# Mutating a minibinder against a C-N hydrolase superfamily protein

The target is a C-N hydrolase superfamily protein.

Target sequence: MKLLGYFRSLPTVSPNGGQLYSEVKGDVDDTHIALYARDIPDPTKFDRRVVAAANRYGDVIVVSARHHDKLMNAQLKRLKEVGVIETTHTREQGFIDNYGQWMSREEAAIVAREAGQTNQVRLKNTPFKELFSEDLY

Starting binder: GLSPADRELAAIVAALEAAVRRFDAGEVDAAEVDASYDRLLRRMRRVVREEQVDMGEYAPYKDEFDRLLSEYHERDIERRRRRRQ

Modelled complex:
């Protein structure tokens, strides 16, 4: 928790009956109310989580909701056609986190589990080392 | 013998292999293979979710399924390329 400041109650209440407060700018005494913020992460940043399935071909990463779904396959076929990748197959099937960073299936399993993203059915009955998109949705 | 989930996953892989063979033989076009693949992928995902399949048991079927898909992609792209030449 982080101290935000000290406040005093005002004698006037709002029209809805709510208590009004003002910040104490000077010396603080025992009649003042300390207001604390919980430790809240920066609202523009979140704990790490898995956001997309991804296939990696050297320096090229192709993303979609699931590995080899219709959208990914359309992208992969075009990239092979124009010579950016040599094959639509890869052993580097993994995920992207919310910061745009590549993760192996093993790393993604840890991230997804800690973020609460895994399918409850599989979580209860199948301990897993590697994440599959079926674990997410 | 094999579990019911193993049998279903094996049947799904076999069905994709058959679709790719039919494509190679000229019996079906790419749109038909794409549609079959989409249905088979959805079926595979349903089995994995509903049967609570262990990932060690699932991974070999998925690897083979992905390999067959890549083989089909190469055939389809090569055939389209030859038609343009």
């Amino acid at each position: 928790m982080k101290l935000l400041g000290y406040f005093r109650s005002l004698p006037t209440v709002s029209p809805n009956g709510g208590q009004l407060y003002s910040e104490v700018k000077g010396d603080v005494d025992d009649t003042h109310i300390a207001l604390y913020a919980r430790d809240i992460p920066d609202p523009t940043k979140f704990d790490r989580r898995v956001v997309a399935a991804a296939n990696r071909y050297g320096d090229v990463i192709v993303v979609s909701a699931r590995h080899h779904d219709k959208l990914m396959n359309a992208q992969l076929k075009r990239l092979k056609e124009v010579g950016v990748i040599e094959t639509t197959h890869t052993r580097e099937q993994g995920f992207i986190d919310n910061y745009g960073q590549w993760m192996s299936r093993e790393e993604a399993a840890i991230v997804a589990r800690e973020a609460g993203q895994t399918n409850q059915v599989r979580l209860k009955n199948t301990p897993f080392k590697e994440l599959f998109s079926e674990d997410l949705y | 013998g094999l579990s019911p989930a193993d049998r279903e996953l094996a049947a799904i892989v076999a069905a994709l292999e058959a679709a790719v063979r039919r494509f190679d033989a000229g019996e079906v076009d790419a749109a038909e293979v794409d549609a079959s693949y989409d249905r088979l992928l959805r079926r595979m995902r349903r089995v994995v979710r509903e049967e609570q399949v262990d990932m060690g048991e699932y991974a070999p079927y998925k690897d083979e399924f992905d390999r067959l898909l890549s083989e089909y992609h190469e055939r389809d792209i090569e055939r389209r390329r030859r038609r343009r030449q």

All structures and outcomes here are computed: a modelled interface, not an assay, decides each verdict.

## Trial 1

Here is the call for Ala59 to Lys and Leu69 to Asn in the binder: predicted binding is up. Ala59 only grazes target Phe132, whereas lysine lies against that ring and forms a salt bridge with target Glu130. Position 69 trades packing against target His68 for a hydrogen bond to target Asn73. Either new pairing could explain the gain, and both mutations enter the baseline, the best design so far.

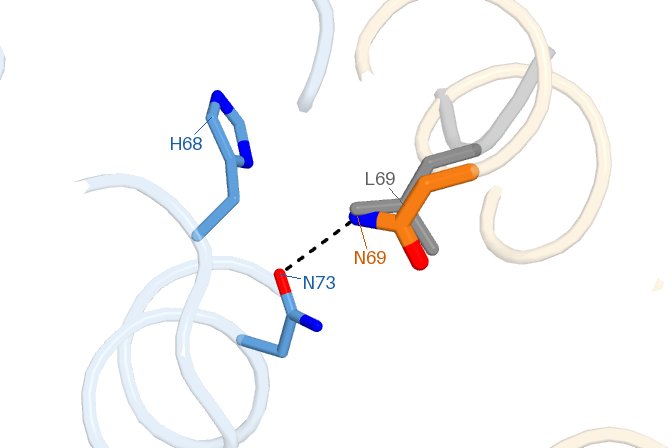
Leu69 to Asn beside target His68 and Asn73, with the old side chain gray, the new one orange and target residues blue. In every panel, a dashed line is a polar contact in that particular model; the description keeps to bonds found in a majority of the models.

## Trial 2

As a result of Glu74 to Gln and Asp76 to Val, much predicted affinity is lost. Binder Glu74 forms a salt bridge with target Lys80 and hydrogen bonds with target Thr87 and Thr88, while Asp76 merely brushes target Lys77. Neither replacement holds a steady contact, and the binder docks differently. Losing the well-connected carboxylate at 74 is a plausible cause, though it is not isolated. The baseline stays.

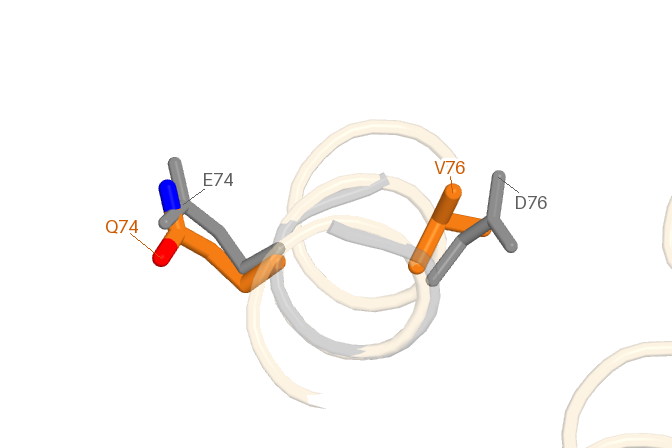
Glu74 to Gln and Asp76 to Val, with the old binder laid onto the new pose and no target residue near enough to draw.

## Trial 3

For Asp54 to Gln with Glu74 to His, the direction of predicted binding is sharply downward. Histidine keeps none of the glutamate's bonds to target Lys80, Thr87 and Thr88. The binder adopts another pose, in which its loop residue 54, previously without a steady partner, skims target His68 and Asn73. This again suggests a need for an acid at 74, although the loop mutation may also do harm. Neither is kept.

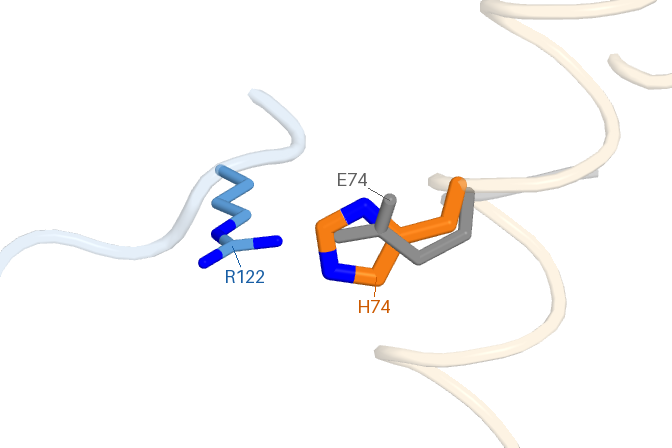
Glu74 to His with target Arg122, the old binder overlaid on the new pose.

## Trial 4

The expected effect of Gln52 to Gly is that binding gets neither stronger nor weaker. This loop glutamine has only glancing contact with target Val121 and Leu123, so there seems little to lose by removing it. Salt bridges appear from binder Arg45 to target Glu134 and from binder Asp76 to target Lys77, without net benefit. The baseline keeps Gln52.

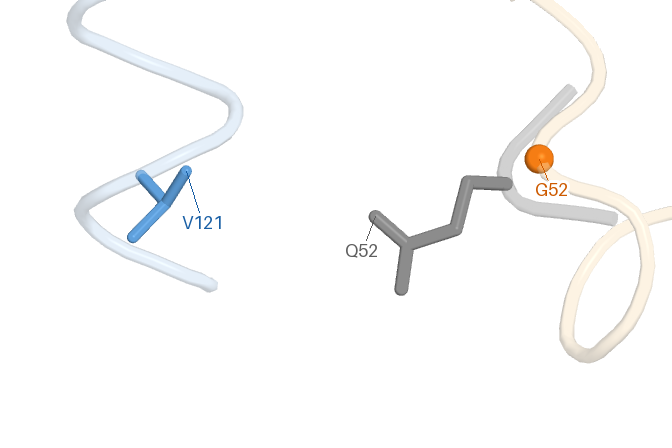
Gln52 to Gly near target Val121.

## Trial 5

The call for Glu71 to Asp is that predicted binding is up. Glutamate hardly engages target His89, but aspartate, one methylene shorter, hydrogen-bonds to it, presumably because the same charge is now better placed. Elsewhere, binder Lys62 gains a hydrogen bond to the backbone of target His67, and binder Asp66 loses one to target Gln93. Asp71 joins the baseline.

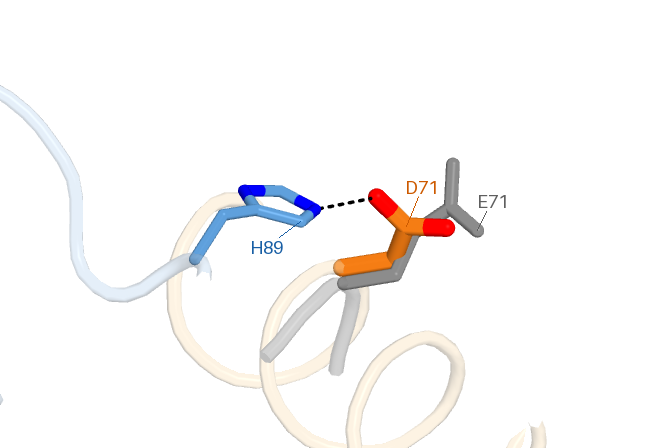
Glu71 to Asp beside target His89.

## Trial 6

As a result of Asp54 to Gln, Arg67 to Thr and Glu74 to Asp, predicted affinity falls steeply. In the baseline, Asp54 skims target Arg122, Lys124 and Asn125, Arg67 brushes target His89, and Glu74 bonds to target Lys80, Thr87 and Thr88. The variant cannot be placed reliably on the target, so there are no new contacts to show which mutation is responsible. All three are dropped.

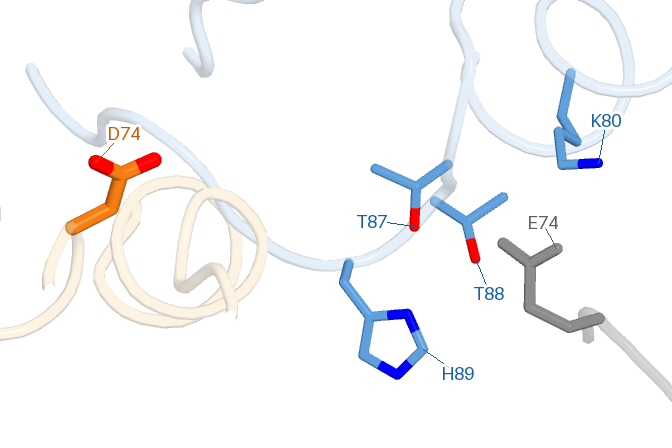
Glu74 to Asp with target Lys80, Thr87, Thr88 and His89, the variant laid onto the earlier pose.

## Trial 7

For Arg45 to Ala, predicted binding moves in neither direction. The arginine packs against target Arg66 and Glu134, meeting a like charge in the first and forming a salt bridge with the second. Alanine scarcely reaches either, so attraction and repulsion may disappear together. Binder Asp66 regains its bond to target Gln93, while binder Asp34 and His73 loosen their hold on target Lys77. Arg45 stays.

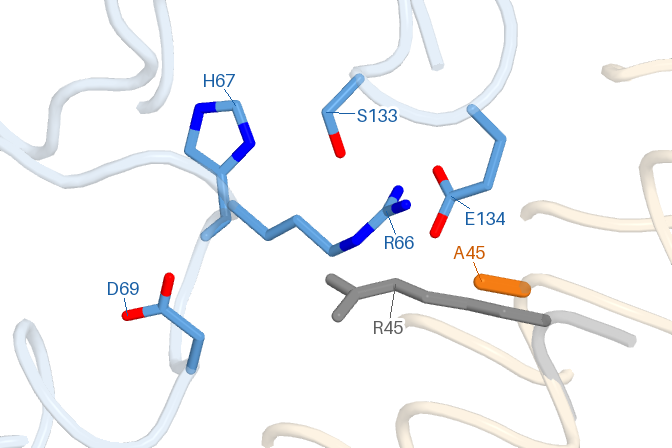
Arg45 to Ala among target Arg66, His67, Asp69, Ser133 and Glu134.

## Trial 8

The expected effect of Asp54 to Glu is that binding gets far weaker. Aspartate lies lightly against target Arg122, Lys124 and Asn125; with glutamate, the binder docks differently and this residue grazes target His68 and Asn73. Such faint contacts do not explain the loss. Since the charge is unchanged, side-chain length may matter to the shape of the binder's loop. The baseline keeps Asp54.

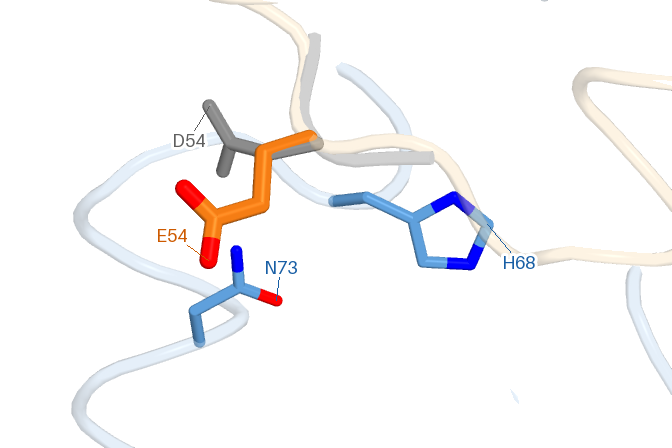
Asp54 to Glu with target His68 and Asn73, the old binder superimposed on the new pose.

## Trial 9

Here is the call for Tyr58 to His: predicted binding is down by a wide margin. Tyrosine rests against target Phe132 and Glu134 and hydrogen-bonds to the latter. Histidine retains only a trace of contact with that glutamate, the pose shifts, and binder Asp34 loses its salt bridge to target Lys77. The smaller, more polar ring probably covers this surface poorly. Tyr58 remains.

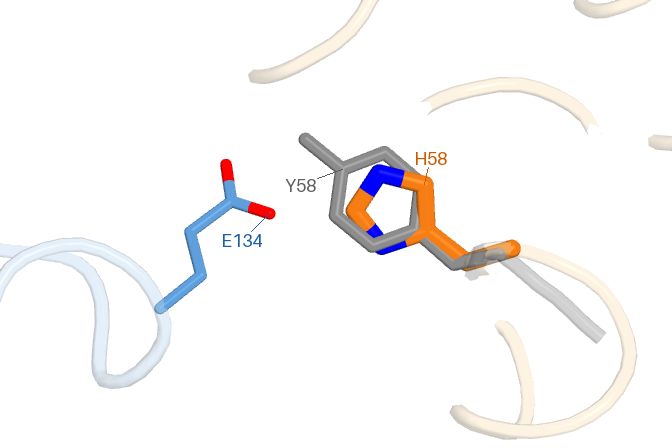
Tyr58 to His near target Glu134, the old binder laid onto the new pose.

## Trial 10

As a result of His73 to Leu, predicted affinity is gained. In the baseline, histidine packs only against target Lys77, whereas leucine nestles among target Asn73, Leu76, Lys77 and Thr88. Even polar residues offer carbon surfaces, and a branched aliphatic chain appears to fit these better. Farther off, binder Arg49 settles against target Val121 and binder Lys62 against target Phe132. Leu73 is carried forward.

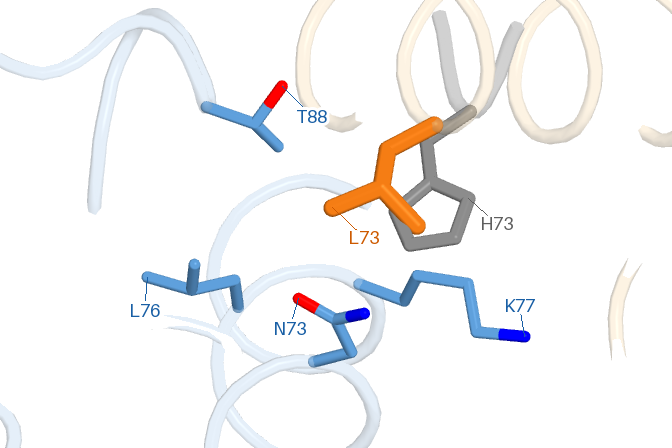
His73 to Leu among target Asn73, Leu76, Lys77 and Thr88.

## Trial 11

For Arg67 to Leu, the direction of predicted binding is steeply downward. The arginine makes only marginal contact with target His89, yet the leucine variant has no dependable docking position. The contacts do not explain this. The sensitivity does suggest that replacing Arg67 may have contributed to the loss in trial 6. The baseline is unchanged.

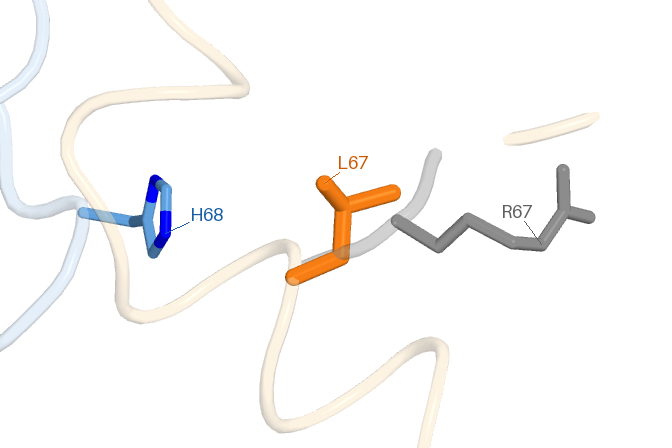
Arg67 to Leu with target His68, the variant overlaid on the earlier pose.

## Trial 12

The expected effect of Asp34 to Trp, Arg45 to Gln and Arg49 to Tyr is that binding gets much weaker. Position 34 moves from brushing target Lys77 to packing against target Lys70. Gln45 leaves target Arg66 and Glu134 for a hydrogen bond to the backbone of target Tyr137. Tyr49 gives up arginine's bond to that backbone and lies against target Val121 and Leu123.

Meanwhile, binder Tyr37 and Asn69 lose their hydrogen bonds to target His68 and Asn73, respectively. The bulky rings may gain packing at the expense of the surrounding fit, but no single mutation can be blamed. None is kept.

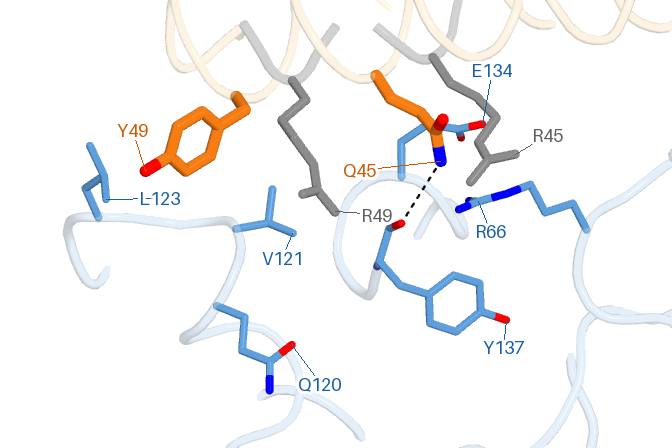
Arg45 to Gln and Arg49 to Tyr with target Arg66, Gln120, Val121, Leu123, Glu134 and Tyr137.

## Trial 13

The call for Leu41 to Met, Met55 to Asn and Glu74 to Asp is that predicted binding is up. Flexible Met41 packs against target His68 and Asp69, which leucine hardly reaches. Asn55 preserves packing with target Phe128 and Phe132 and adds hydrogen bonds to target Arg122, Asp135 and the Glu130 backbone. An amide, both donor and acceptor, seems suited to these mixed charges.

Asp74 keeps the hydrogen bonds to target Thr87 and Thr88 and rests against target Lys80 without the salt bridge. Its presence here suggests that the other mutations drove the loss in trial 6. All three enter the baseline, their separate contributions unknown.

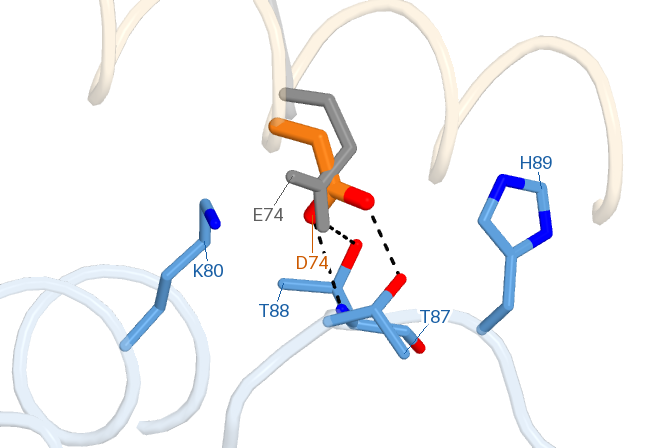
Glu74 to Asp beside target Lys80, Thr87, Thr88 and His89.

## Trial 14

As a result of Asp38 to Glu, predicted affinity is neither gained nor lost. The longer side chain turns a light touch on target Lys70 into packing, but no salt bridge forms. Leaning on a flexible lysine apparently adds little, and the baseline keeps Asp38.

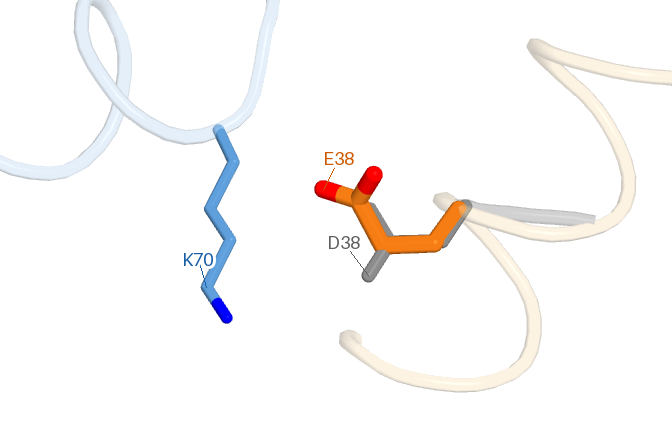
Asp38 to Glu next to target Lys70.

## Trial 15

For Arg45 to Gln, Tyr58 to Phe and Ile77 to Val, predicted binding heads neither upward nor downward. Gln45 still meets target Arg66, now without a like charge, but no longer packs against target Glu134. Val77 keeps isoleucine's partners. Phe58 lies against target Phe132 and Glu134 without tyrosine's hydrogen bond. Taken with trial 9, this suggests that the ring matters more than the hydroxyl, though the other mutations could mask a cost. The baseline stands.

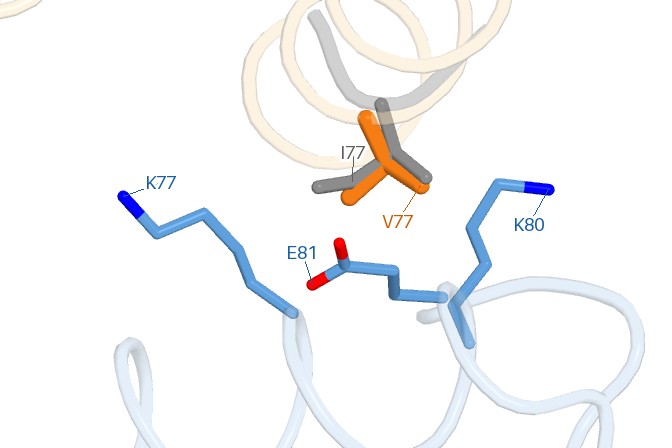
Ile77 to Val beside target Lys77, Lys80 and Glu81.

## Trial 16

The expected effect of Asp66 to Lys is that binding gets far weaker. Aspartate sits against target His68 and hydrogen-bonds to both it and target Gln93. With lysine, no trustworthy pose emerges. A long, positive donor probably cannot stand in for a compact, negative acceptor here. Asp66 is retained.

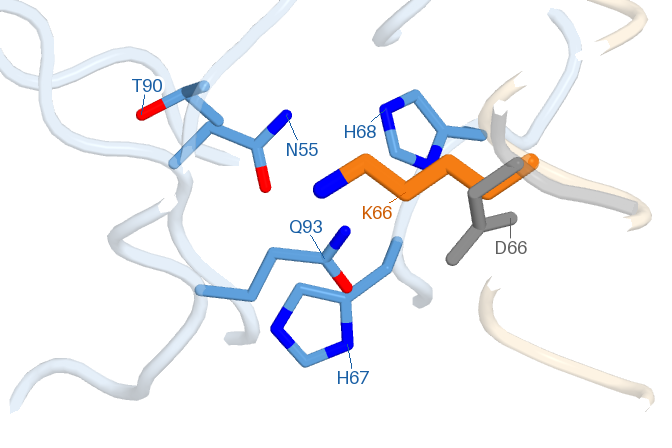
Asp66 to Lys with target Asn55, His67, His68, Thr90 and Gln93, the variant superimposed on the earlier pose.

## Trial 17

Here is the call for Ile77 to Val alone: predicted binding is flat. Both branched side chains pack against target Lys77, Lys80 and Glu81, so isoleucine's extra carbon seems dispensable. Target Lys77 switches its salt bridge from binder Asp34 to binder Asp76. The baseline keeps Ile77.

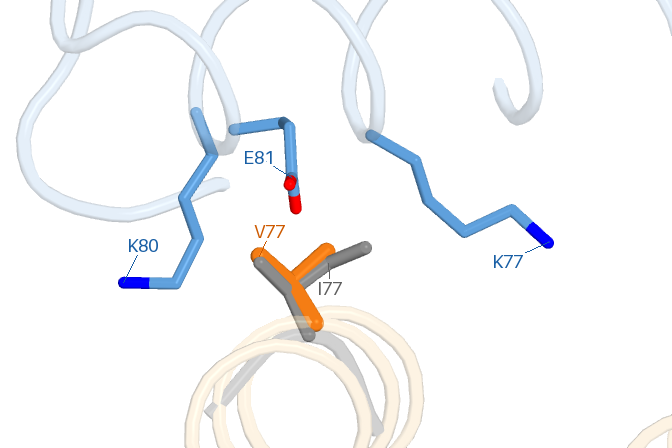
Ile77 to Val among target Lys77, Lys80 and Glu81.

## Trial 18

As a result of Met41 to Leu, Asn55 to Met and Asn69 to Val, predicted affinity declines. Leu41 draws back from target His68 and Asp69. Met55 packs against target Arg122 and Phe132 but lacks asparagine's hydrogen bonds, and Val69 cannot hydrogen-bond to target Asn73, which pairs with binder Tyr37 instead. Lost polar bonds and looser packing may both contribute. None of the mutations is adopted.

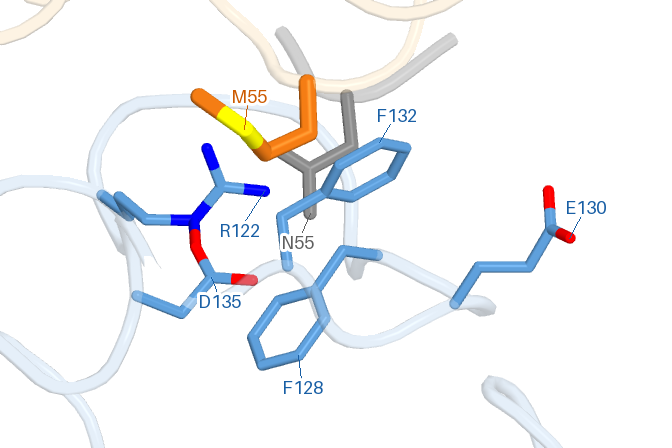
Asn55 to Met with target Arg122, Phe128, Glu130, Phe132 and Asp135.

## The final design and what the predictions favor

The best design is the baseline set in trial 13, predicted to bind far better than the start. Its new residues are Met41, Asn55, Lys59, Asn69, Asp71, Leu73 and Asp74.

Final binder: GLSPADRELAAIVAALEAAVRRFDAGEVDAAEVDASYDRLMRRMRRVVREEQVDNGEYKPYKDEFDRLNSDYLDRDIERRRRRRQ

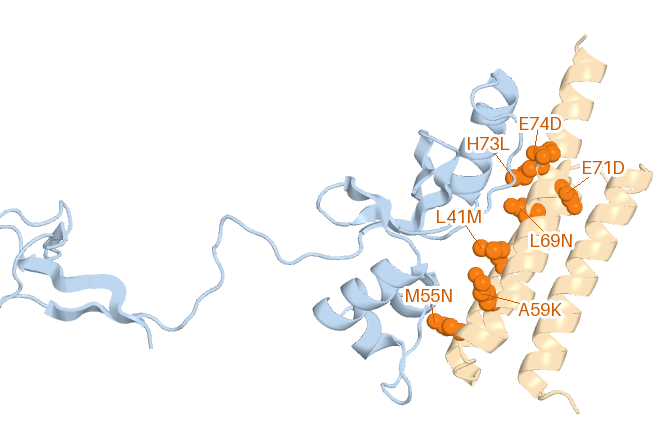
The final complex, target pale blue and binder pale orange, with side chains that differ from the start as orange spheres.

The binder's third helix carries most of the interface. Along it, the predictions favor acids at 66, facing target His68 and Gln93; at 71, where aspartate bonds to target His89; and at 74, facing target Lys80, Thr87 and Thr88. They also favor a six-membered aromatic ring at 58 against target Phe132, leucine at 73 beside target Lys77 and Thr88, and isoleucine or valine at 77.

Other preferences rest on combined mutations: hydrogen-bonding asparagines at binder positions 55 and 69, lysine at 59 opposite target Glu130, and methionine at 41 against target His68 and Asp69. Binder positions 38, 45 and 52 tolerate the single mutations tried.

The predictions disfavor reversing the charge at binder position 66, histidine at 58, and combinations that remove the acid at 74 or place bulky rings at 34 and 49. They also favor leaving binder Asp54 and Arg67 alone, however little these appear to touch the target.